# A nanobody against a nucleotidyltransferase domain

The target was a nucleotidyltransferase domain-containing protein from Thermodesulfobacteriota, possibly one domain of a longer chain. Its site comprised a helical face, a neighbouring strand edge and a patch of aspartates.

Target sequence: MVSFEEVRRRLSPVWEAFPEVKFAYLFGSQASGQAGPLSDIDLAVYLEPYSHRRFLELYAACLRALKRDKMDLVVLNRAENLILLENIIREGKLLLERDRGARFEFEVETLHLALDFREMRRRILGR

Starting nanobody: QVQLQESGGGLVQAGSSLRLACAATGSTSNIGIMGWYRQAPGKQRGMVAIILDSGRTYYADSVKGRFTISRDNAKNTVYLQMNSLKPEDTATYYCHALDAKGGYINNNQAHYWGQGTQVTVSS

A model of the two together, with the target as the first chain:
């Protein structure tokens, strides 16, 4: 079982090696306090600029720092699942914030789009 | 779907070498990371070595300098050369492949694991 503070501490050297990470969240069962000993770690990062090579390098660095065999990693500014993004924003814990303005703009835009998506789906599907 | 087949495990004396191989078959075009993990009885599975599609490699501190990961892209096969083996290296070694696409890695769909091969190092 790994606390939020331990995750934050272990990832600190990773953030130093990856200045393109503008902000990051811990989310899922680790963030909610529902984690058991075998629960996965779920990370979300805003990666600017994005490159595939740096994304994979970031993943490898996080696995090594956290001493885990797998984890989820979401790049917030490339993900298309608005419901997932909304959940990360509402229930995730902030691990890193280098750019508060970018984070604010991302959160406001995402929450707005998620609300619009739910309203549109309700009108079309009657739900 | 990706299928992974490990080979090369066995029982050896301390100081010996072994070479593990892992062949990937199926839909392998999007595999971005391959690697080896190991699990000793009573311990959690831990990273041993990984190799990225760029060729960049990462090692656990406990094996750095003794183990070398390499890849044969033509055969979609990853190797782990394990030198100067110690009793502490005794574990089941699992091949792992990661289908990494577009800035999203999902534990339920992106990870493939082999069935494992036993490596036992006696004093």
């Amino acid at each position: 079982m790994v606390s939020f503070e331990e995750v934050r501490r272990r990832l600190s050297p990773v953030w130093e090696a990856f200045p393109e990470v503008k902000f990051a969240y811990l989310f899922g069962s680790q963030a909610s306090g529902q984690a058991g000993p075998l629960s996965d770690i779920d990370l979300a990062v805003y990666l600017e600029p994005y490159s595939h090579r740096r994304f994979l390098e970031l993943y490898a660095a996080c696995l090594r720092a956290l001493k885990r065999d797998k984890m989820d990693l979401v790049v917030l500014n490339r993900a298309e699942n608005l419901i997932l993004l909304e959940n990360i924003i509402r229930e995730g814990k902030l691990l890193l914030e280098r750019d508060r303005g970018a984070r604010f703009e991302f959160e406001v835009e995402t929450l707005h789009l998620a609300l619009d998506f739910r309203e549109m789906r309700r009108r079309i599907l009657g739900r | 779907q990706v299928q992974l087949q490990e080979s090369g495990g066995g029982l050896v004396q301390a100081g010996s070498s072994l070479r593990l191989a892992c062949a990937a078959t199926g839909s392998t075009s999007n595999i971005g990371i391959m690697g080896w993990y190991r699990q000793a009885p009573g311990k959690q599975r831990g990273m041993v070595a990984i190799i990225l599609d760029s060729g960049r490699t990462y090692y656990a501190d406990s094996v750095k300098g003794r183990f070398t990961i390499s890849r044969d892209n033509a055969k979609n096969t990853v190797y782990l050369q394990m030198n100067s083996l110690k009793p502490e290296d005794t574990a089941t070694y699992y091949c792992h492949a990661l289908d990494a696409k577009g800035g999203y890695i999902n534990n339920n769909q992106a990870h493939y694991w082999g069935q494992g091969t036993q490596v036992t190092v006696s004093s």

All structures and binding outcomes here came from computation, not experiment. Residues are numbered sequentially along each chain, not by an antibody scheme. Each mutant was made from the parent sequence, the best design up to that point. Mutations are always in the binder, and target residues are marked as such.

## The acidic patch and the helical face

The first mutant changed Arg56 to Lys in CDR2 and Asn107 to Arg in CDR3. Arg56 had formed a salt bridge with target Glu57, and Asn107 had rested against target Asp72. The model said the pair left binding about the same, so the parent sequence stayed. Lys56 kept the bridge and Arg107 paired with target Asp40, Asp42 and Asp72, but losses elsewhere, including Asp53's hydrogen bond to target His52, may have offset this.

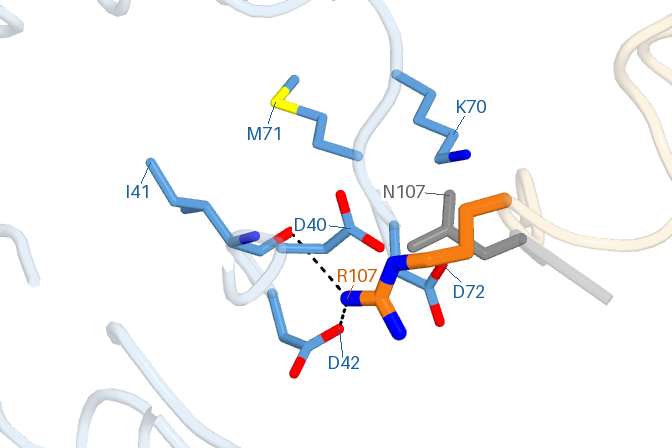
Asn107 to Arg, with the old side chain gray, the new one orange, and target residues including Asp40, Asp42 and Asp72 blue. Throughout, dashed lines are the polar contacts of just the one model drawn; the discussion ignores those that don't recur across predictions.

Next came Tyr58 to His and Tyr59 to Met. These CDR2 tyrosines had, respectively, leaned on target Ala60 and grazed target Arg64. As a result of the mutations, predicted affinity decreased. The complex could not be modelled reliably, so no contacts explain the drop.

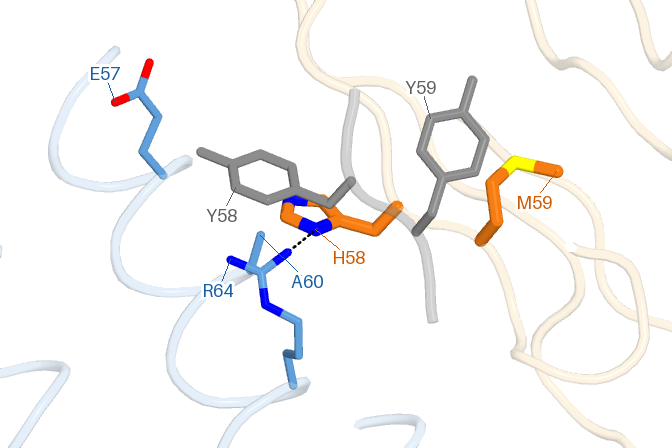
Tyr58 to His and Tyr59 to Met, near target Glu57, Ala60 and Arg64.

Leu52 to Ser and Arg56 to His altered two neighbours of target Glu57, with the leucine also covering target Leu56. Introducing them lowered predicted affinity sharply. No dependable structure emerged, though giving up both a hydrophobic contact and a salt bridge is a plausible cause.

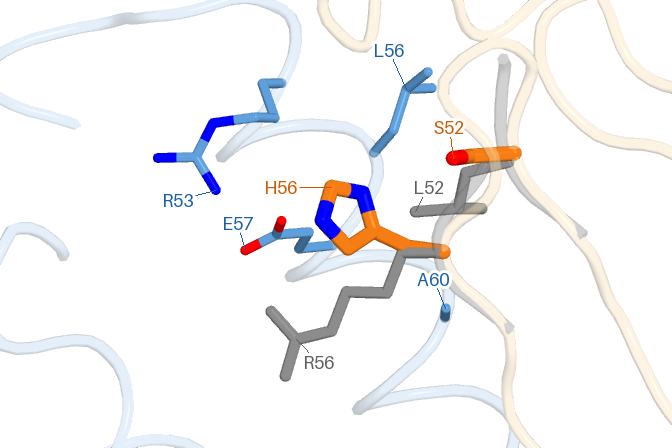
Leu52 to Ser and Arg56 to His, overlaid on the earlier pose beside target Leu56 and Glu57.

## CDR3 and its surroundings

Lys101 to Glu was paired with Tyr104 to Leu. Lys101 had no steady partner, while Tyr104 had lain against target Val74. With these mutations the complex was predicted to form more readily, and the mutant became the parent sequence. Glu101 also lacked a steady partner, and Leu104 only brushed target Tyr50, Arg78 and Ala79, so the contacts do not explain the gain.

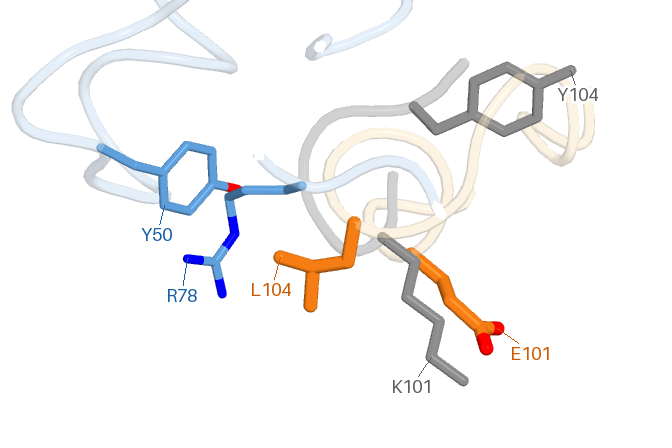
Lys101 to Glu and Tyr104 to Leu, with target Tyr50 and Arg78 and the old binder overlaid on the new pose.

Leu104 to Tyr and Asn107 to Arg then replaced two lightly engaged residues, the leucine near target Arg78 and the asparagine near target Asp72. The model said this weakened the interface. Tyr104 regained target Val74 and Arg107 reached all three aspartates, but Ile33 lost target Tyr59 and Asp53 lost target His52. New salt bridges evidently did not guarantee a better design.

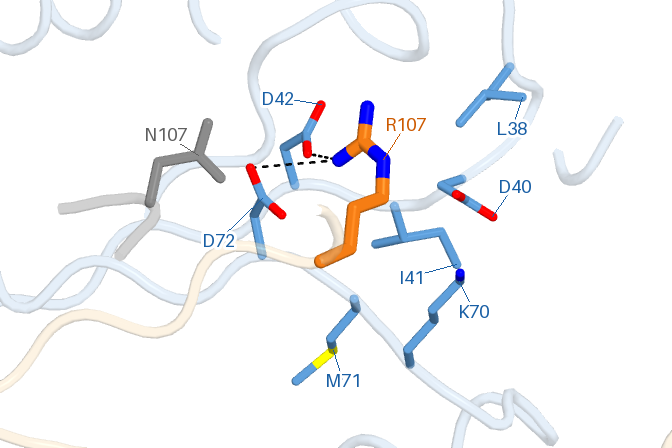
Asn107 to Arg among target Asp40, Asp42 and Asp72, with the old binder overlaid.

Another mutant combined Tyr58 to Phe with His111 to Gln. Tyr58 had touched target Ala60, while His111 had met target Lys70 and hydrogen-bonded to target Asp72. As a result of the pair, computed affinity fell steeply. The binder could not be placed with confidence, and losing either the tyrosine hydroxyl or the histidine ring could have been responsible.

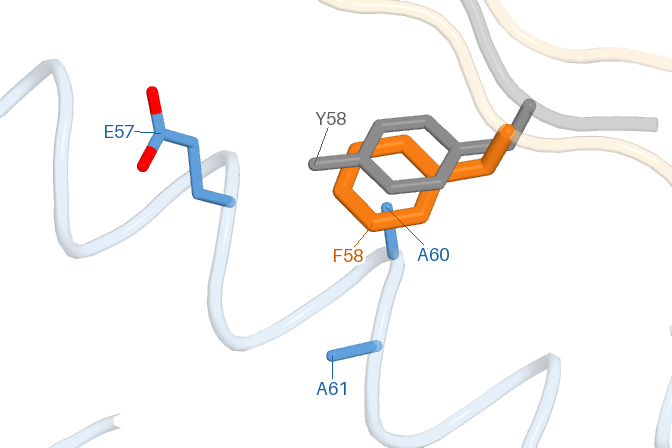
Tyr58 to Phe beside target Glu57, Ala60 and Ala61.

Ala100 to Gly came with Asn106 to Asp. The alanine had skimmed target His52 and Phe55, and the asparagine target Val74 and Leu84. Introducing both lowered the expected affinity. Asp106 sat close to target Asp72, suggesting charge repulsion, and the glycine may also have loosened the loop.

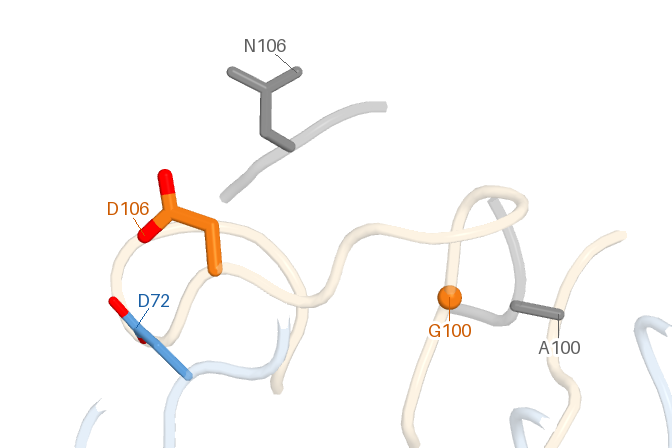
Ala100 to Gly and Asn106 to Asp, with target Asp72 and the old binder overlaid.

Gly102 to Pro was tried with Leu104 to Tyr. Gly102 had made no lasting contact, and Leu104 only glancing ones. The complex was predicted to form far more readily, and both mutations entered the parent sequence. Pro102 settled against target His52, Tyr104 covered target Val74, and Gly103 regained a backbone hydrogen bond with target Val75. Proline restricts the backbone and may have held the loop in a suitable shape, although it was never tested alone.

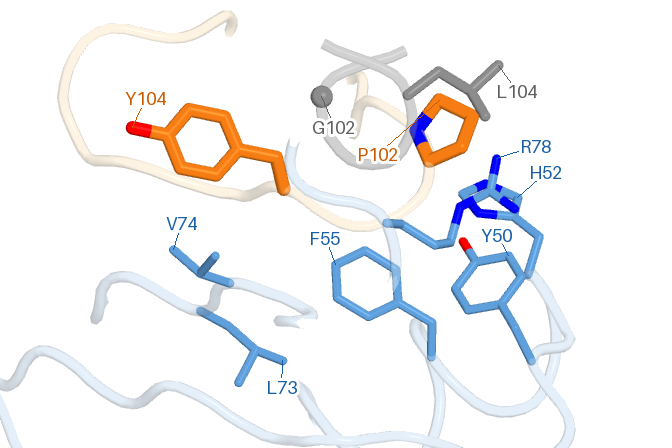
Gly102 to Pro and Leu104 to Tyr near target His52 and Val74, with the old binder overlaid.

## Around target Tyr59 and Asp72

Gly32 to Leu in CDR1 accompanied Leu98 to Tyr in CDR3. Gly32 had just reached target Leu56, and Leu98 had pressed against target Tyr59. The model said the mutations greatly weakened the interface. It gave no trustworthy arrangement, but two larger side chains may have crowded the helix.

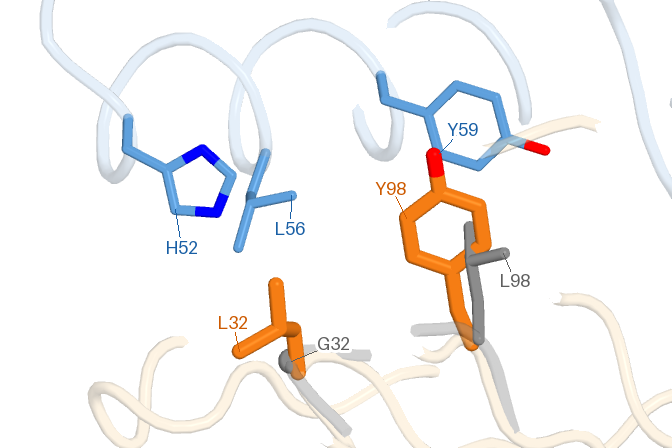
Gly32 to Leu and Leu98 to Tyr, overlaid on the earlier pose near target His52, Leu56 and Tyr59.

Asn107 to Arg was next combined with Ala110 to Gly. In this parent sequence, Asn107 had hydrogen-bonded to target Asp40, touched target Lys70 and bonded through its backbone to target Asp72. Ala110 had no steady partner. As a result of the mutations, predicted affinity increased, and both were carried forward. Arg107 kept the backbone bond and formed salt bridges with target Asp40, Asp42 and Asp72, while Gly110 stayed unengaged. Since the same bridges had appeared twice without a gain, any benefit probably depended on the surrounding loop, which now held Pro102 and Gly110.

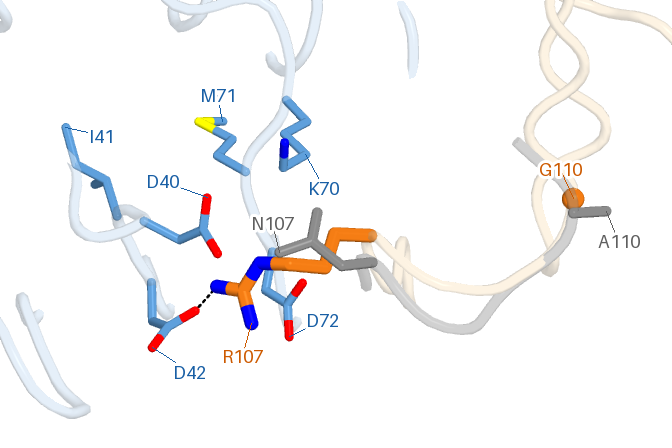
Asn107 to Arg and Ala110 to Gly, with target Asp40, Asp42, Lys70 and Asp72.

Ile33 to Trp and Arg107 to Tyr followed. Ile33 had sat against target Leu56 and Tyr59, and Arg107 in the acidic patch. Introducing the two aromatics lowered modelled affinity greatly. Tyr107 made no salt bridges, while Trp33 reached target Tyr59, Ala60 and Leu63, and Ile50 lost its own contact with that alanine. Both lost charge and crowding probably contributed.

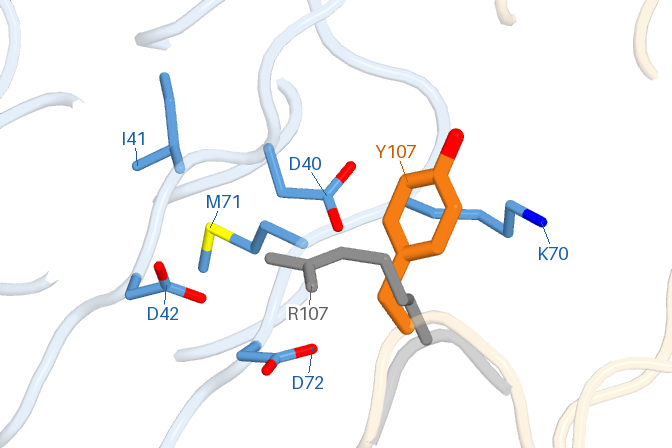
Arg107 to Tyr among target Asp40, Lys70, Met71 and Asp72.

Tyr104 to Trp and Arg107 to Phe changed the residues facing target Val74 and the aspartates, respectively. The complex was expected to form less readily. Trp104 still covered the valine, and Phe107 touched target Lys70 and kept its backbone bond, making the missing salt bridges the likelier cause.

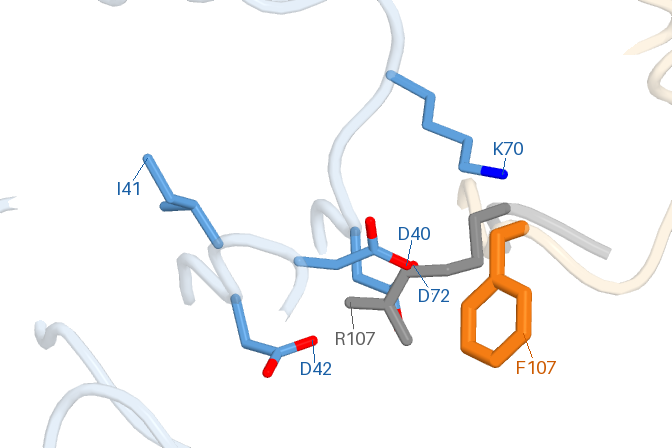
Arg107 to Phe beside target Asp40, Asp42, Lys70 and Asp72.

Ser54 to Lys was joined by Leu98 to Asn. The serine had contacted target Arg53, and the leucine target Tyr59. The model said this weakened the interface severely. Without a reliable structure the reasons are guesses, but lysine could repel the arginine, and polar asparagine would cover an aromatic ring poorly.

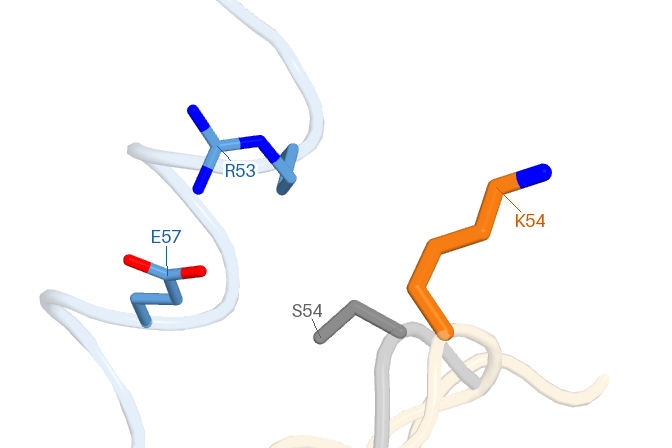
Ser54 to Lys near target Arg53 and Glu57.

## The strand edge and the adjoining helix

Gly103 to Val was made alongside Tyr104 to Phe. The glycine's backbone had hydrogen-bonded to target Tyr50 and Val75, with the tyrosine lying on target Val74. As a result of the pair, computed affinity decreased. Val103 kept the bond to target Val75 and touched target Tyr50 and Arg78, but the bond to that tyrosine passed to Pro102. Phe104 met target Asp72 and Val74. Despite the added packing, a side chain at 103 may have strained the loop.

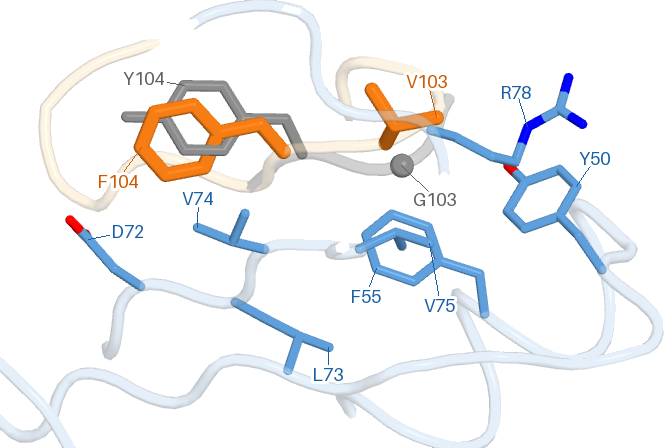
Gly103 to Val and Tyr104 to Phe, with target Tyr50, Val74, Val75 and Arg78.

Leu98 to Arg and Glu101 to Leu replaced a partner of target Tyr59 and a residue that now grazed target His52 and Phe55. Introducing them cut predicted affinity sharply, and no convincing pose was found. Burying a charge where leucine had been is one possible explanation.

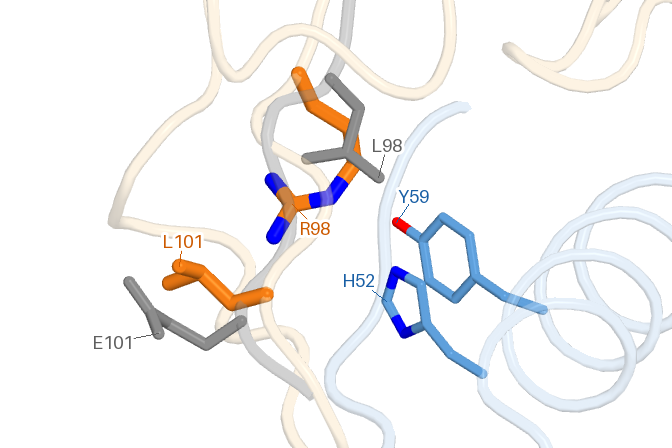
Leu98 to Arg and Glu101 to Leu near target His52 and Tyr59.

Gly103 to Ala and Arg107 to Leu revisited the glycine bonded to target Tyr50 and Val75 and the arginine among the aspartates. The complex was predicted to form far less readily. Ala103 touched target Arg78 and, like valine, ceded the bond with target Tyr50 to Pro102. Leu107 lay against target Asp40, Lys70 and Met71 without salt bridges, suggesting that packing could not substitute for charge.

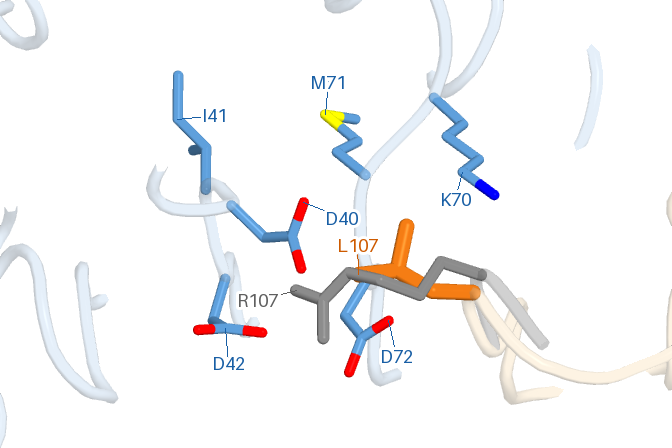
Arg107 to Leu among target Asp40, Lys70, Met71 and Asp72.

Tyr58 to Leu came with Leu98 to Met. Tyr58 had spanned target Glu57, Ala60 and Ala61 and hydrogen-bonded to the glutamate's backbone, while Leu98 had met target Tyr59. The model said the pair weakened the interface greatly. Met98 kept its partner, but Leu58 touched only target Ala60 and Arg64, with no hydrogen bond. In the framework, Asp61 lost its salt bridge to target Arg64, and Gln44 left target Leu38. The contacts point toward position 58, though methionine may have shared the cost.

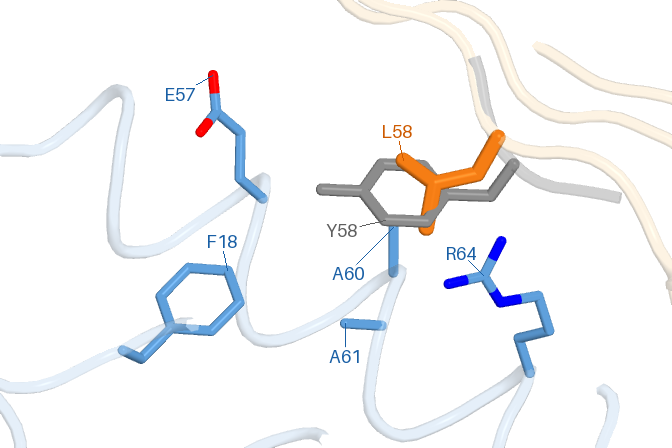
Tyr58 to Leu beside target Glu57, Ala60, Ala61 and Arg64.

Leu52 to Phe was paired with Ser54 to Ala. Leu52 had covered target Leu56 and Glu57, and Ser54 had touched target Arg53. As a result of these mutations, expected affinity decreased. Phe52 extended to target Ala60, while Ala54 scarcely reached the arginine. Ile33, Ile50 and Tyr58 each lost a helix contact, suggesting that the larger ring displaced its neighbours.

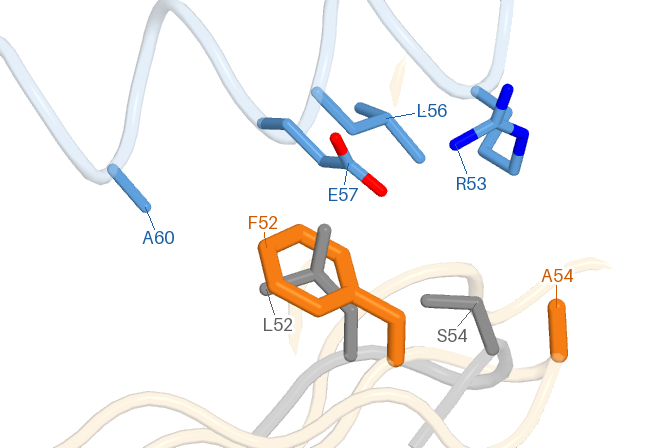
Leu52 to Phe and Ser54 to Ala, with target Arg53, Leu56, Glu57 and Ala60.

## The whole interface

The best design carried Lys101 to Glu, Gly102 to Pro, Asn107 to Arg and Ala110 to Gly, with position 104 back to its original tyrosine. It was predicted to bind far better than the starting nanobody, through a confidently modelled interface.

Final sequence: QVQLQESGGGLVQAGSSLRLACAATGSTSNIGIMGWYRQAPGKQRGMVAIILDSGRTYYADSVKGRFTISRDNAKNTVYLQMNSLKPEDTATYYCHALDAEPGYINRNQGHYWGQGTQVTVSS

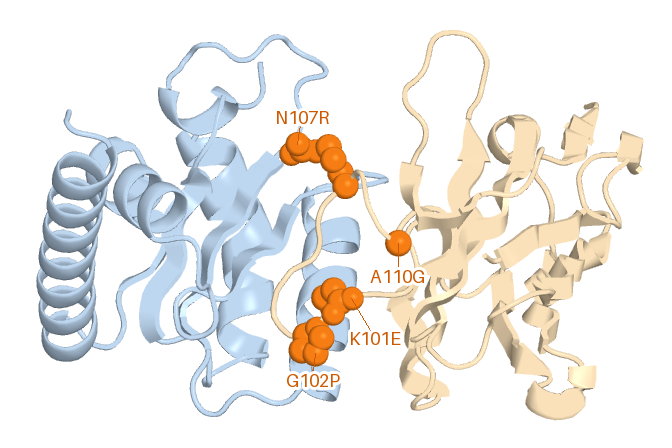
The final complex, with the target pale blue, the binder pale orange and side chains that differ from the start as orange spheres.

The predictions favor a CDR3 that pairs with the target's strand, with Gly103 and Ile105 bonding to the backbone of target Val75 and Leu73. The best version had proline at 102, glycine at 103 and tyrosine at 104 over target Val74. In that loop, with Gly110, they favor arginine at 107 to meet target Asp40, Asp42 and Asp72. Mutants with an aromatic or leucine there, or with aspartate at 106, fared worse.

Along the helix, the predictions favor medium-sized aliphatic side chains at 33, 50, 52 and 98, tyrosine at 58, and a positive charge at 56 opposite target Glu57. Framework Arg45 and Asp61, never mutated, added salt bridges to target Asp69 and Arg64. The results argue against extra bulk at 32, 33 or 52 and against replacing Tyr58 or Leu98. Because every mutant carried two mutations, each preference for a single position remains an inference.